# Mutating a minibinder against protein-L-isoaspartate O-methyltransferase

The target was a protein-L-isoaspartate O-methyltransferase from the Terrabacteria group, an enzyme that helps repair damaged aspartyl residues in proteins.

Target sequence: MRTAMVEEQIIARNIKDEKVINAMLKVPRHLFVDESQWDSAYNDYPLPIGMGQTISQPYIVAIMTESLKLTGKEKVLEIGTGSGYQAAILAEIVEQVYTVEIIPVLYERAKKPLAEYTNVKLSNHDGYYGWKEFAPFDRIIVTAAPDHIPQPLIEQLKDGGIMVIPVGPPGWNQVLWKVVKENDDVKTMKIIDVLFVPLTGEHK

Starting binder, 82 residues: NPKLERMERTLLRMQRTVERKFRRAARIFHRIDLRLKREGASEEAIQRSRFIHQIISFPLFMILDKILEALEIVQALIKASQ

This is the structural model for those sequences.
């Protein structure tokens, strides 16, 4: 099932980054969802993981990860641990992953599948404000949609760093952006249209 | 409790129905994607088809999430009644 997911949904859709392809072949996606969902874990759609949250469609994981332009030595911040699957994909590619989950139940649940990844640190707090203790980050990936780019995440991105983030109001008007920091300036480039759950927290 | 067991059976049937709709949508959009590529469609057209699949899948996810939540509640009540 995992090999077919990568061949039919990822490679066939023009994902070419070998680090991404190899990580998706290695990470057992089904272990990041409840056992009742294992028959669907590799299908071409998102699955609920509880609390109104999803494990993203495999193609969305792949295109977001590829858009980060990873070389393998990065310190990466993820906002919205969710199931932990995206963090595990990153952990197979990069030096260090920091991942933040605001929902306590999901934070506790992600510990188990992430336990074997010694290069992942997990925290339960409001990810809108990043994780300043370990800032700055080479890359930032956000897996829930705010209605604007959080300024703290821009501040915690290294010069020359890349952030991949869906932005838009709740509904179907969200765009996945690649944000590149150059000195004191940011450049934003559209990747695709997307539909993510909203980023929640005290910032509203 | 016969009432709780009936509720569980209904929710399981609802779950299976939603899961079938997910799989059908995935098959349809996979075929559309292959057809668009074969016919040399623009990248914009291909990405629009993939976005429509996300739009269709999102309400299915929302429904399934609530069915699974209701199942968890009913199953806990059945266990508590044993």
């Amino acid at each position: 099932m995992r090999t077919a997911m990568v061949e039919e949904q990822i490679i066939a859709r023009n994902i070419k980054d070998e680090k991404v392809i190899n990580a998706m072949l290695k990470v057992p996606r089904h272990l990041f969802v409840d056992e009742s969902q294992w028959d669907s874990a590799y299908n071409d759609y998102p699955l609920p993981i509880g609390m109104g949250q999803t494990i993203s469609q495999p193609y969305i994981v792949a295109i977001m990860t590829e858009s980060l332009k990873l070389t393998g030595k990065e310190k990466v911040l993820e906002i919205g641990t969710g199931s932990g699957y995206q963090a595990a994909i990153l952990a197979e590619i990069v030096e260090q992953v920091y991942t933040v989950e605001i929902i306590p139940v999901l934070y506790e649940r992600a510990k188990k599948p992430l336990a074997e990844y010694t290069n992942v640190k997990l925290s339960n707090h409001d990810g809108y404000y990043g994780w300043k203790e370990f800032a700055p980050f080479d890359r930032i990936i956000v897996t829930a949609a705010p209605d604007h780019i959080p300024q703290p995440l821009i501040e915690q991105l290294k010069d020359g760093g890349i952030m991949v983030i869906p932005v838009g109001p709740p509904g179907w008007n969200q765009v996945l952006w690649k944000v590149v920091k150059e000195n004191d300036d940011v450049k934003t480039m559209k990747i695709i249209d997307v539909l993510f759950v909203p980023l929640t927290g005290e910032h509203k | 409790n016969p009432k709780l067991e009936r509720m569980e059976r209904t929710l399981l049937r609802m779950q299976r129905t939603v899961e079938r709709k997910f799989r059908r949508a995935a098959r349809i959009f996979h075929r559309i994607d292959l057809r668009l590529k074969r016919e040399g469609a623009s990248e914009e057209a291909i990405q629009r088809s993939r976005f429509i699949h996300q739009i269709i899948s999102f309400p299915l996810f929302m429904i399934l999430d609530k069915i699974l939540e209701a199942l968890e509640i009913v199953q806990a009540l059945i266990k508590a009644s044993q």

The site combined loops, strands and helices. The binder's first helix lay against target Y45, while its second ran past target Y59, I192 to V197, and P48. All structures here were modeled, so every effect on binding is a prediction, not a measurement.

Each mutant carried two binder mutations and was compared with the baseline, the best design up to that point.

## F to H at position 22, H to N at position 53

Binder F22 rested on target Y45, and binder H53 on target D44. Computed binding went down, so neither mutation was kept. H22 still met the tyrosine, but N53 only grazed target D44 and Q57. The shorter asparagine may have lacked reach.

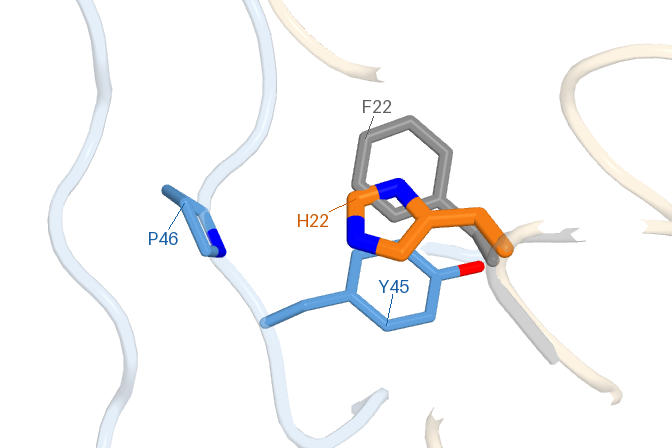
F to H at position 22 near target Y45 and P46, with the old side chain gray, the new one orange and target residues blue. Here and below, any dashes link polar atoms that lie close in one sampled model; the discussion ignores those that don't recur across predictions.

## Q to R at position 15, D to E at position 33

Binder Q15 had no stable contact, and binder D33 only brushed target R13. The pair was a predicted gain and entered the baseline. Binder R15 lay against target S36, hydrogen-bonding to its side chain and backbone, while E33 formed a salt bridge with target R13. Longer side chains probably brought both partners within reach, though their contributions could not be separated.

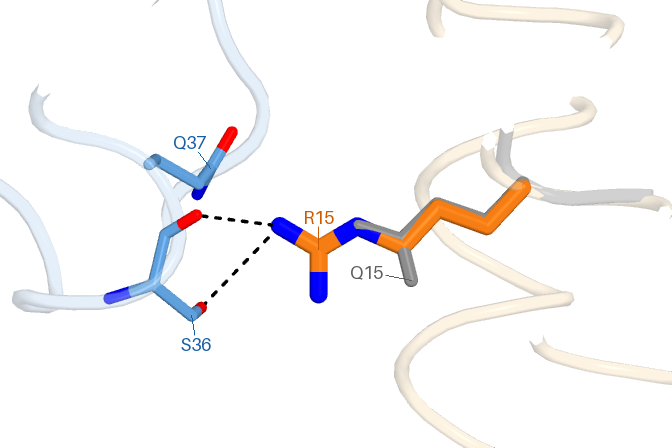
Q to R at position 15, beside target S36 and Q37.

## F to H at position 22, R to F at position 23

Binder F22 and R23 both leaned on target Y45. Replacing them was predicted to diminish binding sharply. The binder shifted, neither new residue held a steady contact, and binder F61 left target Q53. Changing both neighbors of the tyrosine may have unseated the first helix.

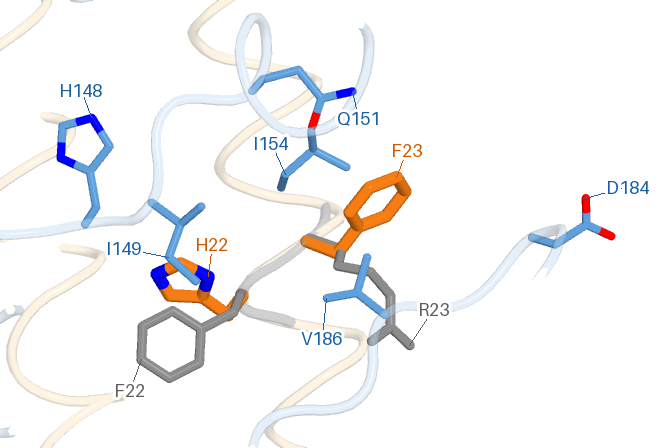
R to F at position 23 and F to H at position 22, with the old binder overlaid on the new pose, near target H148, I149 and Q151.

## R to S at position 15, Q to R at position 54

Binder R15 bonded to target S36, and binder Q54 to the backbone of target D193 and L195. This mutant was a large predicted loss. S15 made no lasting contact, while R54 lay against target Q57 and I60 and kept only the D193 bond. Glutamine's amide can both donate and accept hydrogen bonds, whereas arginine's side chain only donates, which may explain part of the loss.

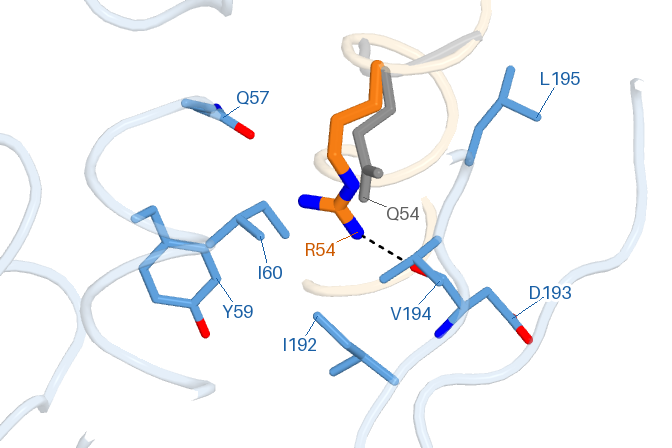
Q to R at position 54, among target Q57, I60, D193 and L195.

## F to L at position 51, H to Q at position 53

Binder F51 covered target D193 and V194, and binder H53 touched target D44. The combination was computed to be unfavorable. L51 kept the same partners and Q53 bonded to the target's D44 backbone, but binder Q54 lost its bond to target D193. The smaller leucine perhaps supported that region less well.

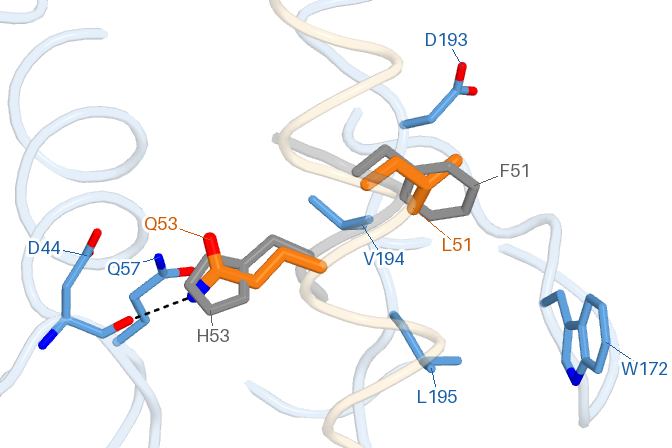
F to L at position 51 and H to Q at position 53, near target D44, D193 and V194.

## S to G at position 57, F to V at position 61

Binder S57 skimmed target Y45 and P46, while binder F61 spread over target P48, G52, Q53, T54 and V197. Computed binding hardly moved, and the baseline stood. G57 had no steady partner, and V61 settled against target P46, L47, P48 and T54. A large ring at position 61 appeared dispensable.

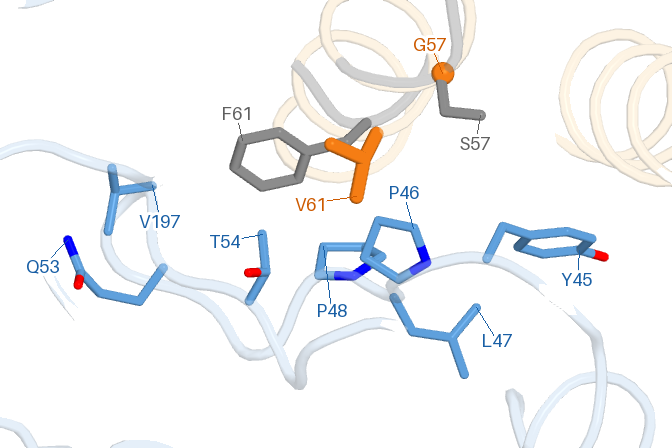
F to V at position 61 and S to G at position 57, near target Y45, P46 and P48.

## E to L at position 19, L to V at position 68

Binder E19 lightly touched target Y45, as binder L68 did target Q37 and P48. The mutations were expected to hurt considerably. Both new side chains made only glancing contact, while binder R15 lost the target's S36 backbone and binder F58 left target V197. The slight contacts at the mutated positions did not explain so large an effect.

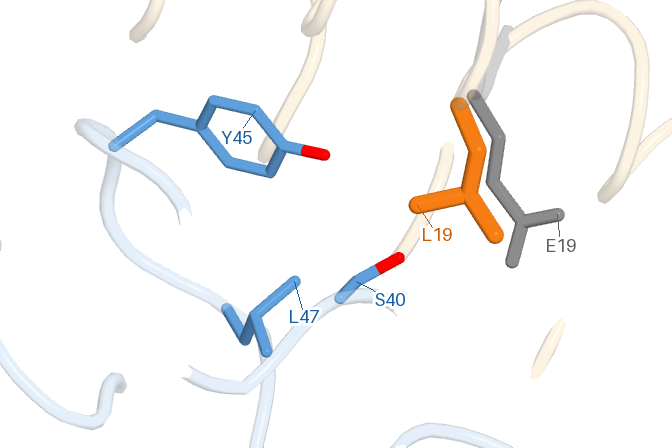
E to L at position 19, near target S40, Y45 and L47.

## Q to M at position 54, I to V at position 55

Binder Q54 bonded to the target backbone at D193 and L195, and binder I55 rested on target W172. The result was a predicted loss. M54 lay against target I60 and V194 without those bonds, and V55 merely grazed target L195. Nonpolar contact apparently did not make up for the lost bonds and tryptophan packing.

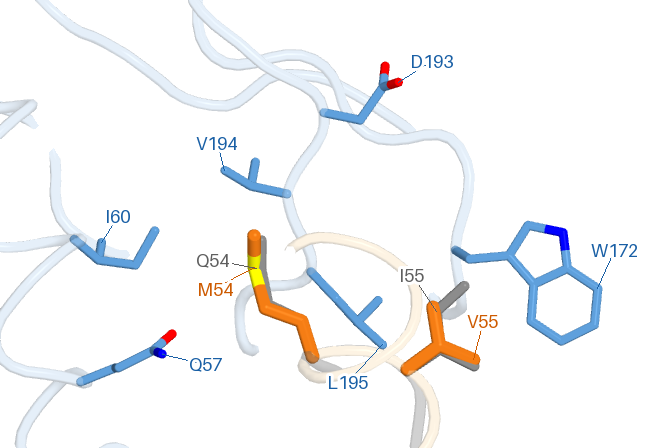
Q to M at position 54 and I to V at position 55, near target I60, W172 and V194.

## Q to F at position 54, D to E at position 65

Binder Q54 held the target's D193 and L195 backbone, while binder D65 sat against target P48. Computed binding fell steeply. No reliable pose emerged, so new contacts could not be read. A ring unable to replace the amide's hydrogen bonds was one plausible cause.

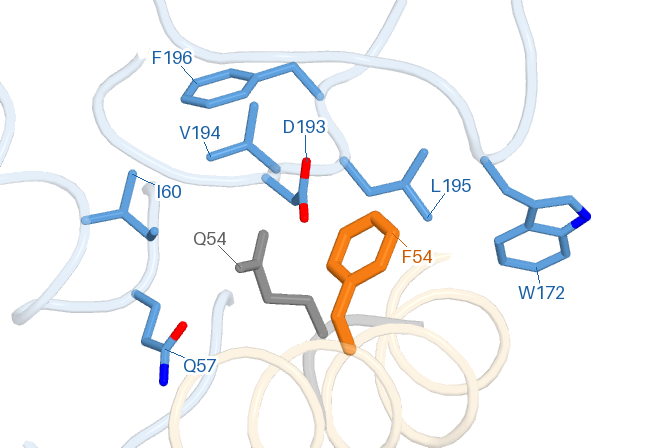
Q to F at position 54, overlaid on the baseline's pose, near target D193, V194 and L195.

## F to E at position 22, F to W at position 61

Binder F22 touched target Y45, and binder F61 covered the patch around target P48. Predicted binding was essentially unchanged, and neither mutation was adopted. E22 still met the tyrosine, and W61 traded target Q53 for P46, although binder F58 slipped off target V197. Position 22 apparently did not require an aromatic ring.

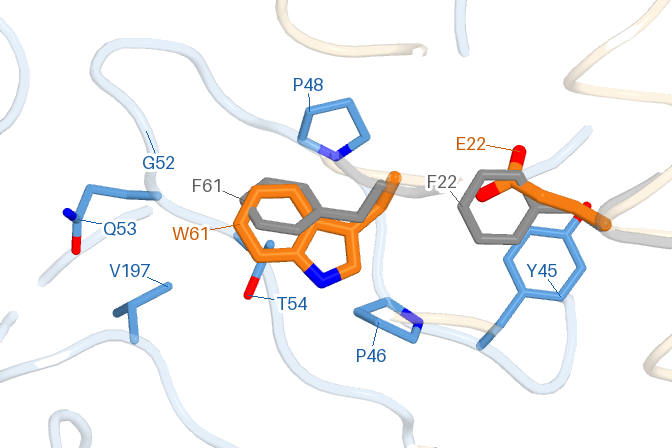
F to W at position 61 and F to E at position 22, near target Y45, P46 and P48.

## Q to L at position 54, D to S at position 65

Binder Q54 supplied bonds to target D193 and L195, and binder D65 contacted target P48. This pair was computed to be strongly unfavorable, and its pose was uncertain. Leucine's side chain cannot hydrogen-bond, again suggesting a need for the amide, although the mutation at position 65 may have contributed.

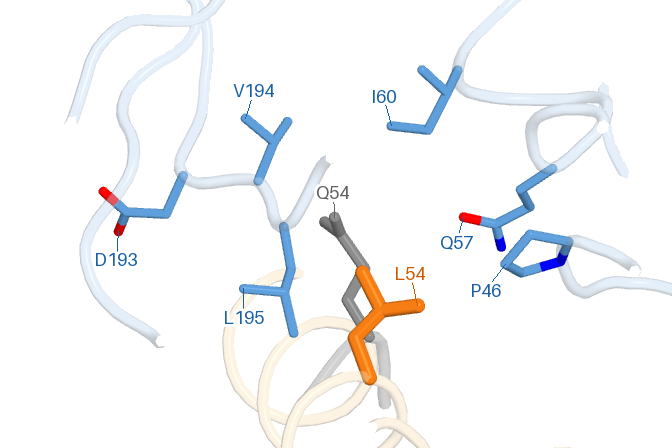
Q to L at position 54, near target D193, V194 and L195.

## F to Y at position 22, R to Y at position 50

Binder F22 lay on target Y45. Binder R50 bonded to target Y59 and pressed against target R13 despite their like charges. A large predicted loss followed. Y22 added a bond to the target's P46 backbone, and Y50 bonded to target Q57 instead of Y59. However, binder Q47, H53 and Q54 lost their holds on target I192, D44 and D193, respectively. The new bonds seemingly came at the expense of the second helix's fit.

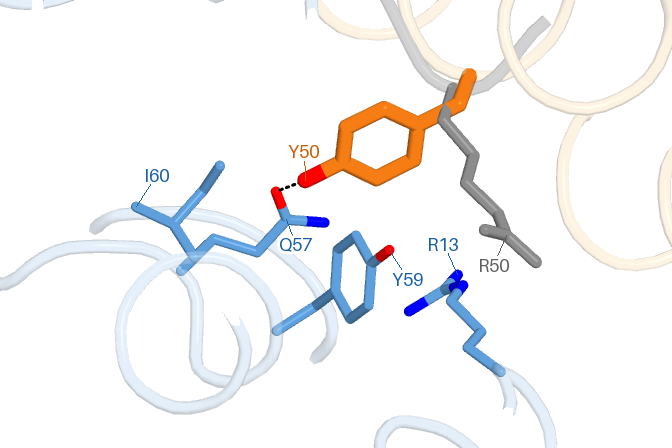
R to Y at position 50, among target R13, Q57 and Y59.

## F to L at position 22, Q to T at position 47

Binder F22 contacted target Y45, while binder Q47 bonded to target Y59 and touched I192. The mutations were predicted to diminish binding. L22 stayed on its tyrosine, but T47 kept only target I192, probably being too short to reach Y59. Binder Q54 also lost its bond to target D193.

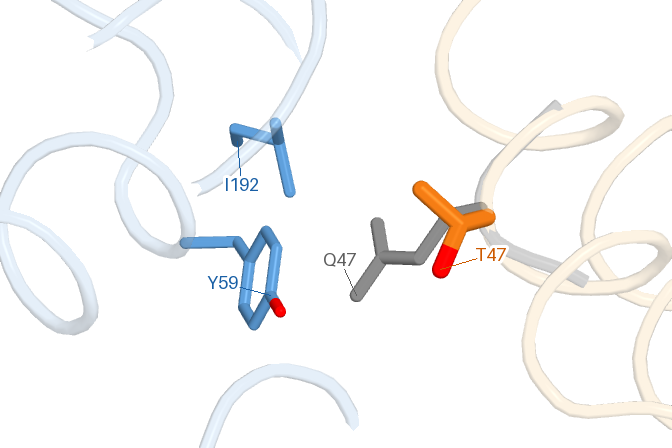
Q to T at position 47, beside target Y59 and I192.

## R to V at position 50, F to L at position 51

Binder R50 met target R13 and Y59, and binder F51 met target D193 and V194. Computed binding dropped substantially. The new residues touched the same partners, but target Y59 lost its bonds from binder positions 47 and 50, and target D193 its bond from binder Q54. Since leucine at position 51 had earlier accompanied a smaller loss, removing the arginine probably added to the cost.

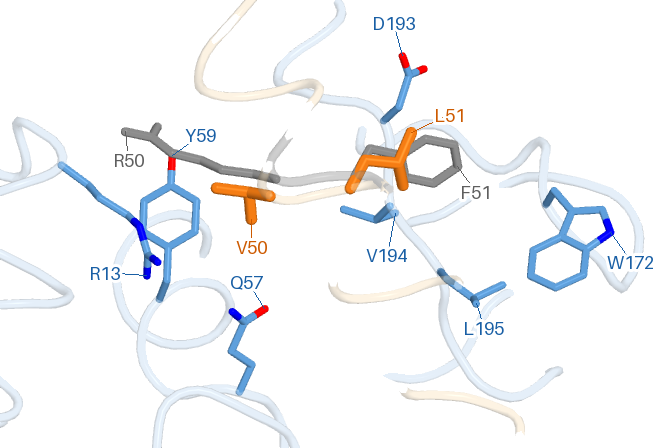
F to L at position 51 and R to V at position 50, near target R13, Y59 and V194.

## R to K at position 15, F to W at position 61

Binder R15 engaged target S36, and binder F61 lay across the target's P48 patch. The pair was expected to hurt. K15 retained only the backbone bond to the serine, while W61 kept the patch apart from target Q53. Tryptophan had been tolerated in another pairing, so lysine's lighter contact was the likelier cause.

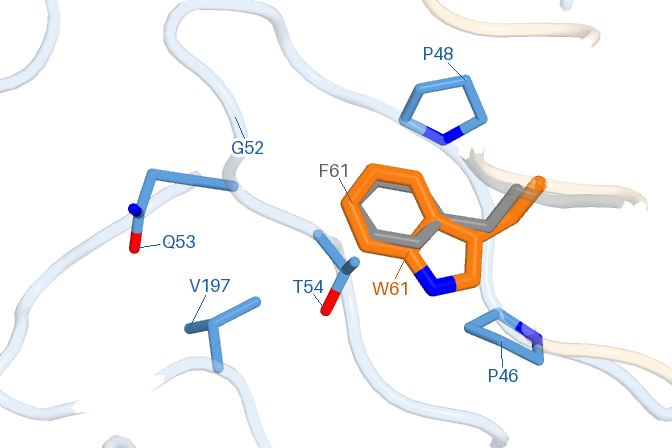
F to W at position 61, near target P48, G52, T54 and V197.

## S to T at position 57, F to A at position 61

Binder S57 scarcely reached target Y45 and P46, whereas binder F61 contacted target P48, G52 to T54, and V197. These mutations were predicted to boost binding and joined the baseline. T57 rested on target Y45 and A61 on target P46. Binder F58 gained target F196, and binder D65 bonded to the target's G50 backbone, though binder R15 lost its side-chain bond to target S36 and binder R23 left target Y45. Threonine's extra methyl and alanine's small size may together have seated the helix more closely.

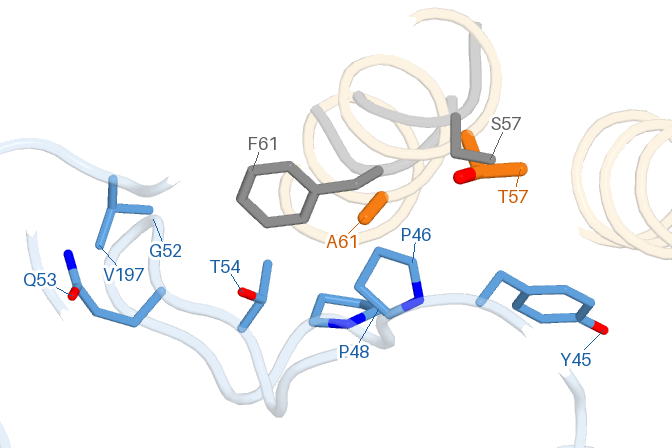
F to A at position 61 and S to T at position 57, near target Y45, P46 and P48.

## F to M at position 22, H to K at position 53

Binder F22 rested on target Y45, and binder H53 on target D44. The mutant was computed to be about neutral and was not kept. M22 preserved the tyrosine contact, and K53 gained a salt bridge and a backbone bond with target D44. Repulsion from nearby target R13 may have offset that attraction.

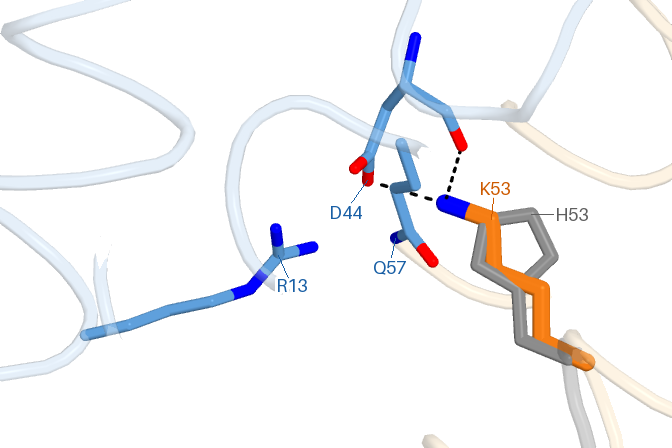
H to K at position 53, near target R13, D44 and Q57.

## R to K at position 13, R to K at position 35

Neither binder arginine had a stable target contact. Computed binding stayed level, and the baseline was retained. The lysines likewise found no steady partner, as might be expected of charge-preserving mutations outside the interface.

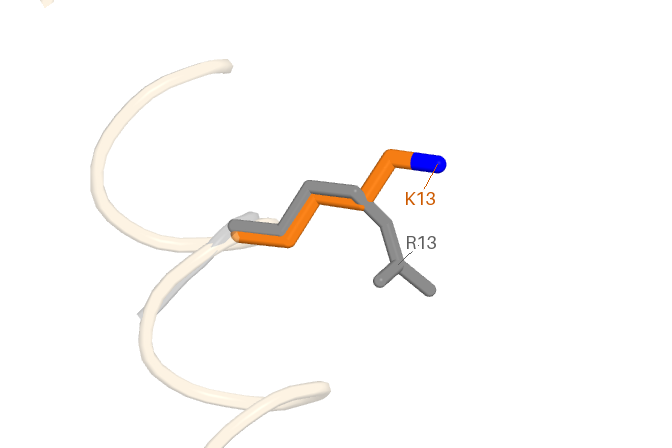
R to K at position 13, with no target residue close enough to draw.

## The final design and what the target favors

The best design carried Q to R at position 15, D to E at position 33, S to T at position 57 and F to A at position 61. It was predicted to bind better than the start, with a confidently modeled interface.

Final binder: NPKLERMERTLLRMRRTVERKFRRAARIFHRIELRLKREGASEEAIQRSRFIHQIITFPLAMILDKILEALEIVQALIKASQ

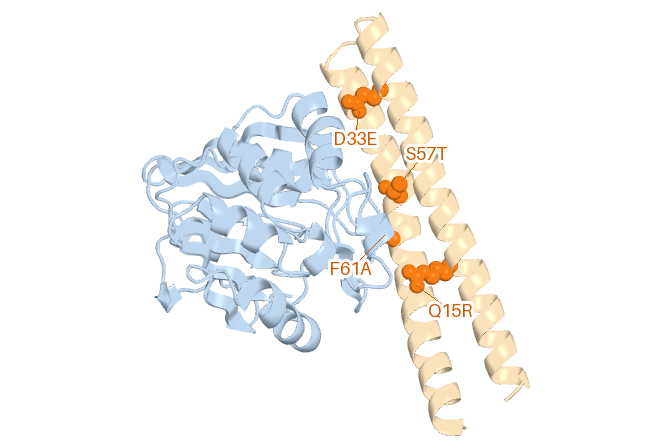
The final complex, with the target pale blue, the binder pale orange and side chains that differ from the start as orange spheres.

Although mutations always came in pairs, the predictions favored a polar core on the second helix. Binder Q54 bonded to the target's D193 and L195 backbone, and every mutant replacing it fared worse. Long hydrogen-bonding side chains, binder Q47 and R50, suited target Y59, while phenylalanines at binder positions 51 and 58 covered target D193 to V197.

Near target Y45 and P46, the models preferred threonine at binder position 57 paired with alanine at 61, with binder D65 bonding to the target's G50 and G52 backbone. On the first helix, they favored arginine at position 15 for target S36 together with glutamate at 33 for target R13. Position 22 tolerated glutamate or methionine against target Y45.

The predictions argued against replacing binder Q54, shortening positions 47, 50 or 51, changing 22 and 23 together, or adding contacts at the expense of the existing hydrogen bonds to target Y59 and D193.